# A nanobody against ribosomal protein L23

A leucine in a short helical stretch is the landmark of this site on 50S ribosomal protein L23 from Katanobacteria, with side chains from all three CDRs of the starting nanobody gathered around it. The structures and binding outcomes described here all come from computation, and none has been measured.

Target sequence: MIQKPIISEKSMRLATEQVYMFEVSIDSNKKTIANDIESLYGVKPSAVRVQKRIGKSKRVLRAKKTRQTKTRKFAYVVVPKGKSIPGFDKVLEVDETENNES

Starting nanobody: EVQLVESGGGLVQAGGSLRLSCVASGITIRNHNLAWYRQPPGNERDWVATIIDDITFYADSVKGRFTVSRDNAKNTLYLQMNSLEPEDTATYYCWDDNNRIWGQGTLVTVSS

Numbering runs sequentially along each chain, without an antibody scheme. The leucine is target L40. Binder N33, T50, D97 and framework W47 rest against it, while W47, T50 and framework Y37 hydrogen-bond to the target backbone in and beside this helix. Each mutant is built on, and compared with, the best design so far, called the reference.

## CDR3 against the helix

Looking at D97S, the predicted binding verdict is unfavorable. Binder D97 lies against target D36 and L40, despite sharing the charge of D36. Serine removes that like-charge pairing but touches only L40, and the hydrogen bond to target S39 passes from binder R100 to W95. The lost packing may outweigh any electrostatic relief.

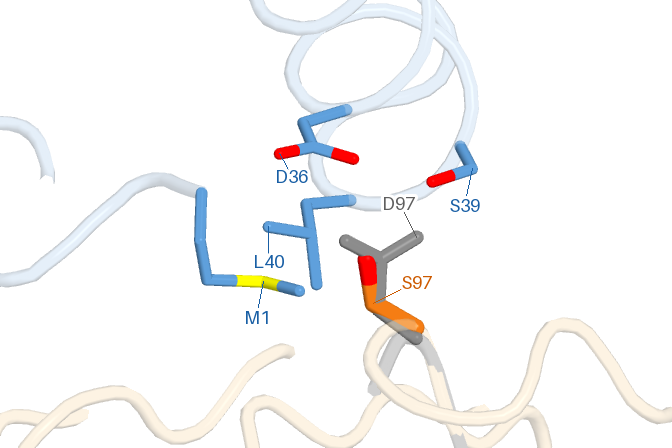
D97S near target M1, D36, S39 and L40, with the old side chain gray, the new one orange and target residues blue. In every panel, a dashed line is a polar contact in that particular model; a bond that most other predictions lack is treated as absent in the text.

Put simply, W95S is predicted to make this binder stick much less tightly. The tryptophan of CDR3 covers target S39, and with serine there the complex has no reliable placement. A small polar group probably cannot replace that broad ring.

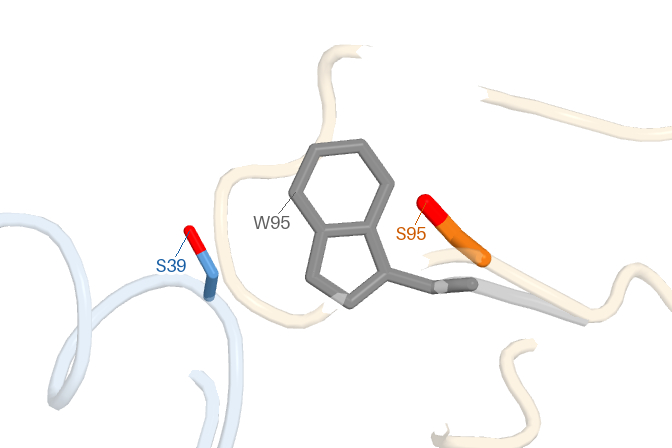
W95S beside target S39, with the mutant laid onto the reference pose.

## CDR1 and CDR2 at the N-terminal strand and Y41

The modelled interaction of the F57D mutant loses a great deal of strength against the reference. Binder F57 in CDR2 lies on target P5 and Y41, whereas the aspartate mutant finds no dependable binding arrangement. Pressing a charge against these rings is likely to be costly.

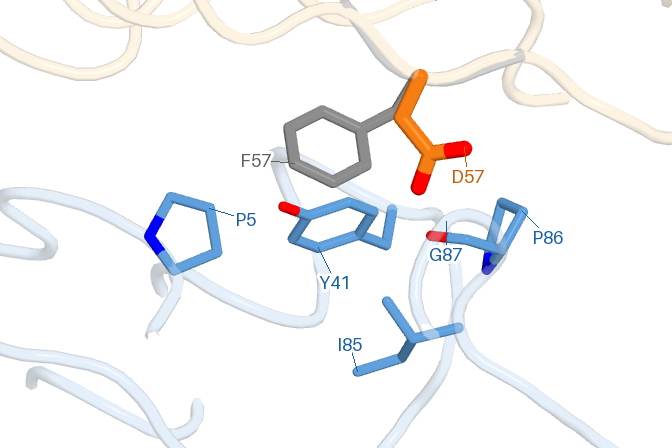
F57D near target P5, Y41 and P86, overlaid on the reference pose.

For N33Y, computed affinity shows a steep decline from the reference. Binder N33 in CDR1 hydrogen-bonds to the backbone of target I2 while touching L40. With tyrosine the docking becomes uncertain, perhaps because the ring cannot reproduce the short amide's bond in that space.

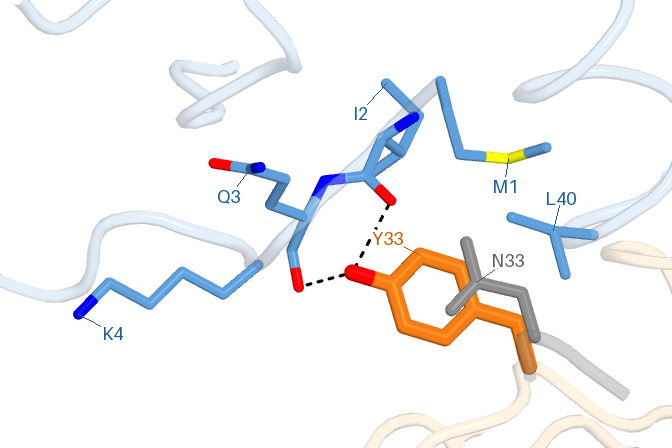
N33Y among target M1, I2, Q3, K4 and L40.

It would seem that D53R leaves predicted affinity higher. Binder D53 in CDR2 only grazes target Q3 and K4. Arginine brings a positive charge close to K4, and binder I52 loses its contact with target Y41, so the contacts do not explain the gain. D53R joins the reference.

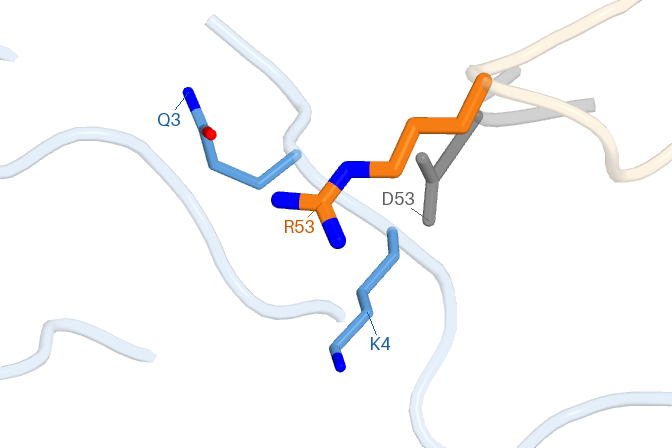
D53R beside target Q3 and K4.

Our model estimates that F57V boosts binding. Valine gives up target P5, keeps Y41 and picks up P86. Binder W47 now also touches target G42, although binder Y37 loses its hydrogen bond to that residue's backbone. A compact nonpolar group may let this edge settle more snugly, and F57V is carried forward.

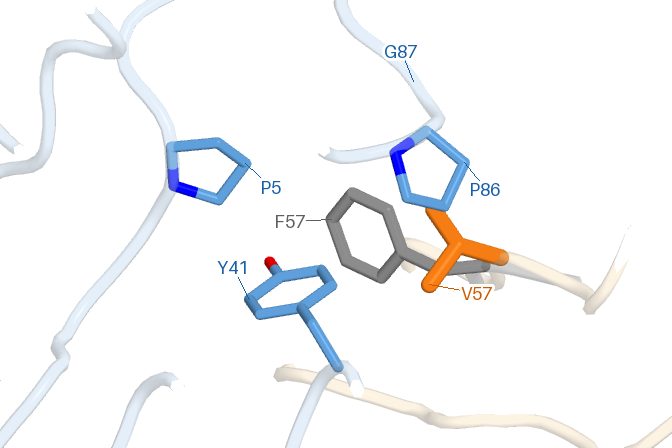
F57V among target P5, Y41, P86 and G87.

## Around target D36, P5 and K4

For D97M, the computed verdict is strongly unfavorable. The aspartate's contacts with target D36 and L40 give way to a complex that cannot be placed with confidence. Methionine might seem a natural partner for leucine, but it may be too long for this spot.

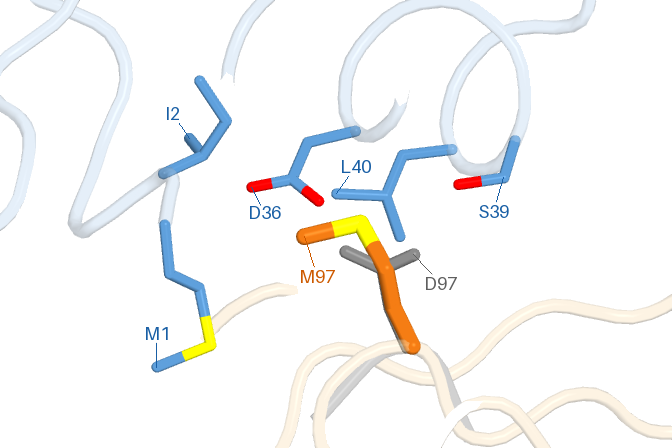
D97M near target D36, S39 and L40, superimposed on the reference pose.

In short, T28I/I55F/R100Y is expected to make the binder hold the target more tightly. Position 28 in CDR1 makes no lasting contact as either residue. In CDR2, F55 takes over from isoleucine on target P5, offering the proline a flat aromatic face. In CDR3, Y100 replaces arginine's salt bridge to target D36 with a hydrogen bond. No single edit can be credited, and all three enter the reference.

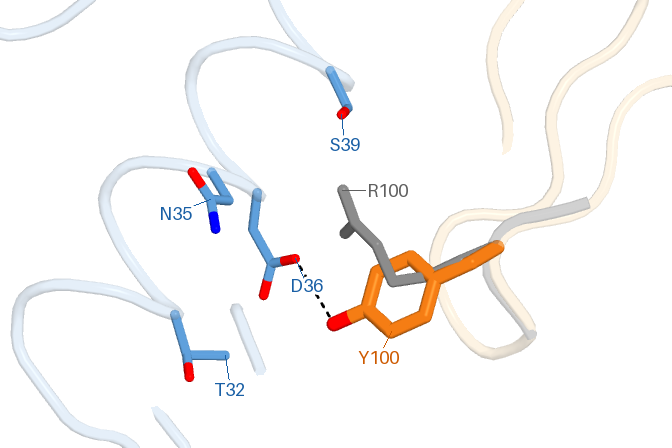
R100Y near target T32, N35, D36 and S39.

The predicted interaction of the F55G/D97E/N98S mutant is far weaker than that of the reference. Glycine removes the ring lying on target P5, glutamate lengthens the acid beside D36 and L40, and serine shortens the side chain touching M1. No trustworthy pose emerges, and the blame cannot be divided among the edits.

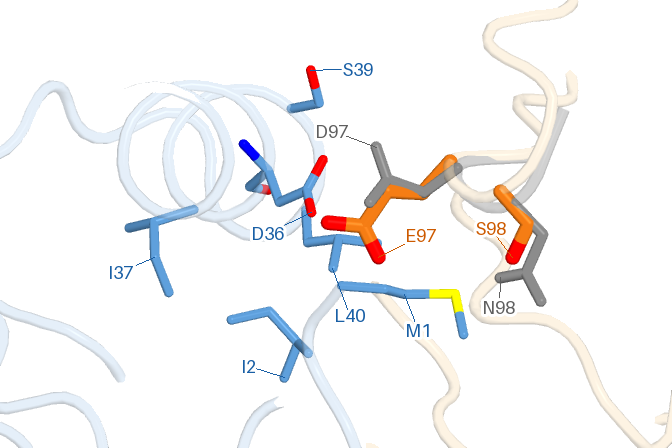
D97E and N98S near target M1, D36 and L40, laid onto the reference pose.

With R53L, modelled affinity declines from the reference. Binder R53 by now leans on target K4, and leucine keeps that contact without the like charge. Arginine thus outperforms both an acid and a nonpolar residue, possibly through its reach and its tolerance of water, though the contacts leave the cause open.

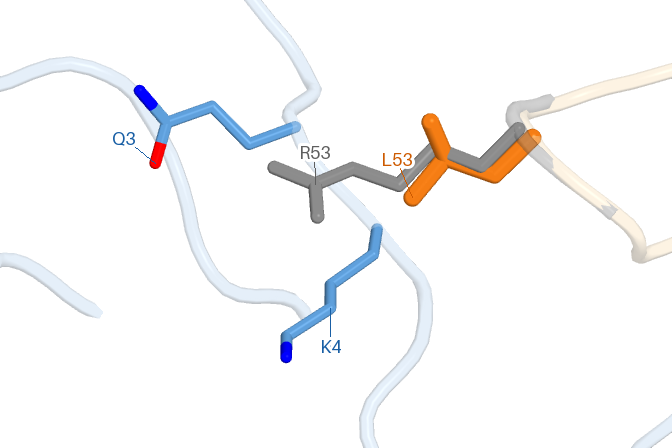
R53L beside target Q3 and K4.

D97W appears to leave predicted affinity much lower. Where aspartate fits against target D36 and L40, tryptophan yields no credible docking. As with methionine, crowding is a plausible cause.

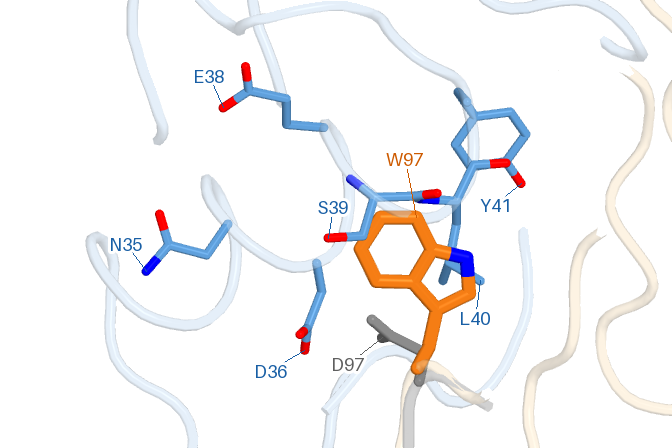
D97W near target D36, S39, L40 and Y41, overlaid on the reference pose.

The model estimates that L34Y/D97N/Y100V diminishes binding. Binder position 34 only brushes target L40 before and after. N97 keeps the L40 contact and hydrogen-bonds to target D36, while V100 loses tyrosine's bond to D36 and has no stable contact. That loss could explain the decline, but the effect of each edit is not isolated.

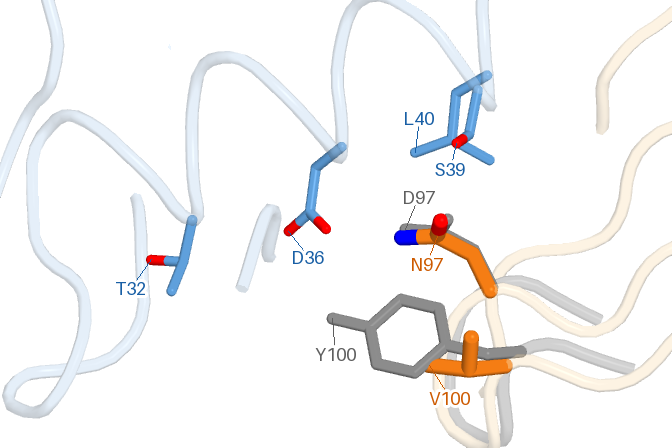
D97N and Y100V near target T32, D36, S39 and L40.

## The Y41 and P86 patch and the flanks of L40

Looking at V57L, the predicted verdict is heavily unfavorable. Leucine touches target Y41 and P86 just as valine does, and binder R53 is no longer close to the charge of target K4. These contacts do not account for so large a drop. Shape may matter more than size, since the bulkier phenylalanine is accommodated in the starting design.

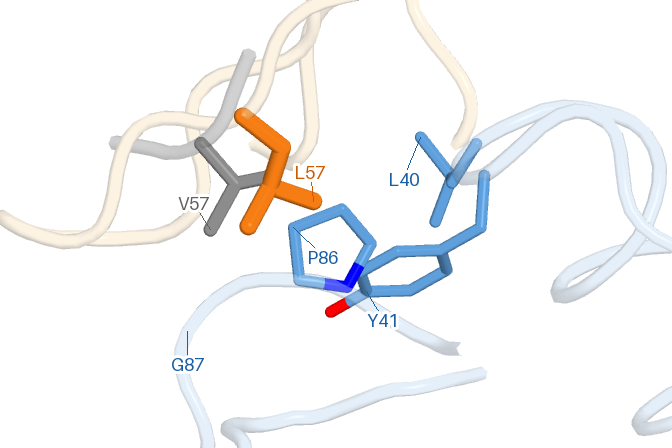
V57L among target L40, Y41, P86 and G87.

Put simply, D97H is predicted to loosen the binder's grip greatly. Histidine could in principle hydrogen-bond to target D36, yet no well-defined complex replaces the aspartate's fit against D36 and L40. Even a modest ring seems too large.

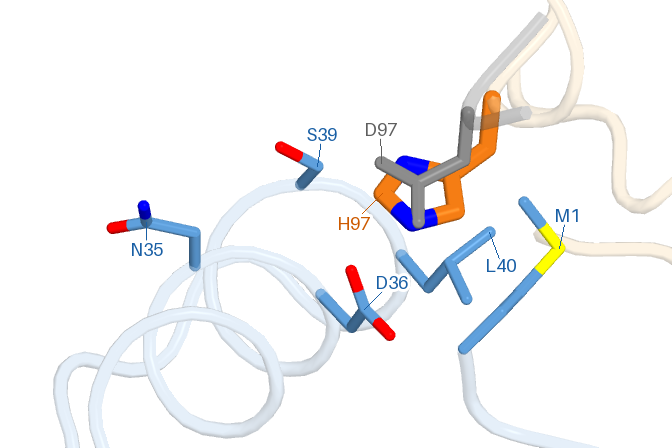
D97H near target M1, D36, S39 and L40.

The computed interaction of the D97R mutant falls far below that of the reference. Reversing the charge might be expected to create a salt bridge with target D36, but the binding arrangement becomes uncertain instead. Every larger residue tried at binder position 97 comes with this result, which suggests that fit counts for more than charge.

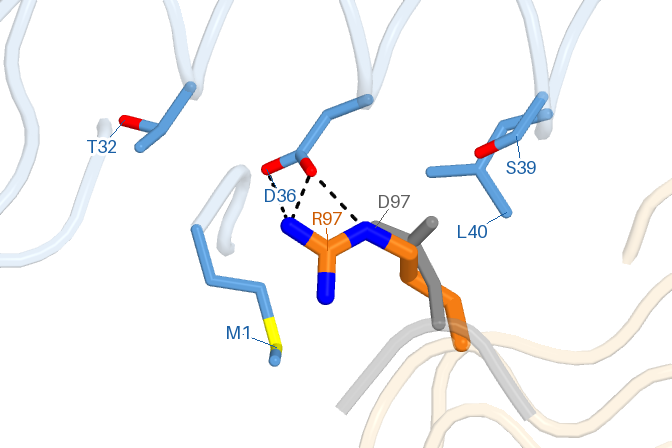
D97R near target T32, D36, S39 and L40.

For N33I, predicted affinity drops sharply from the reference. Isoleucine could suit target L40, but its side chain cannot hydrogen-bond to the I2 backbone, and the mutant has no convincing pose. Together with N33Y, this points to a need for asparagine's compact polar group.

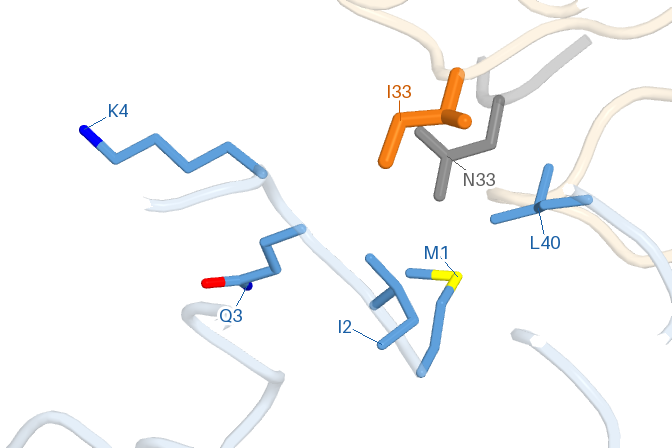
N33I among target M1, I2, Q3, K4 and L40.

## The resulting interface

The best design overall carries T28I/D53R/I55F/F57V/R100Y. It is predicted to bind far better than the starting nanobody, with a confidently modelled interface in which binder I52 again touches target Y41.

Final sequence: EVQLVESGGGLVQAGGSLRLSCVASGIIIRNHNLAWYRQPPGNERDWVATIIRDFTVYADSVKGRFTVSRDNAKNTLYLQMNSLEPEDTATYYCWDDNNYIWGQGTLVTVSS

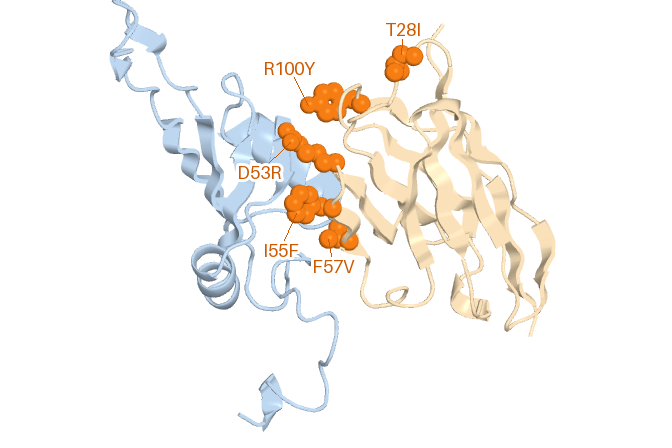
The whole final complex, with the target pale blue, the binder pale orange and the side chains that differ from the start as orange spheres.

## What this target wants

The predictions favor a conserved core around target S39 and L40: a broad aromatic at binder 95, a short amide at 33 that reaches the I2 backbone, and a compact residue at 97, where aspartate does best despite neighboring D36. Binder Y37, W47 and T50 supply backbone hydrogen bonds, though no mutant tests them.

At the edges, the predictions favor valine at binder 57 against target Y41 and P86, and arginine at 53 beside K4. Phenylalanine at 55 on P5 and tyrosine at 100 bonding to D36 are supported only as part of a combined change with T28I.

The models argue against enlarging binder 97 or shrinking it to serine, cutting down the ring at 95, putting tyrosine or isoleucine at 33, and placing aspartate or leucine at 57. Charge matching alone is a poor guide here, since the best predicted design keeps like charges beside both target K4 and D36.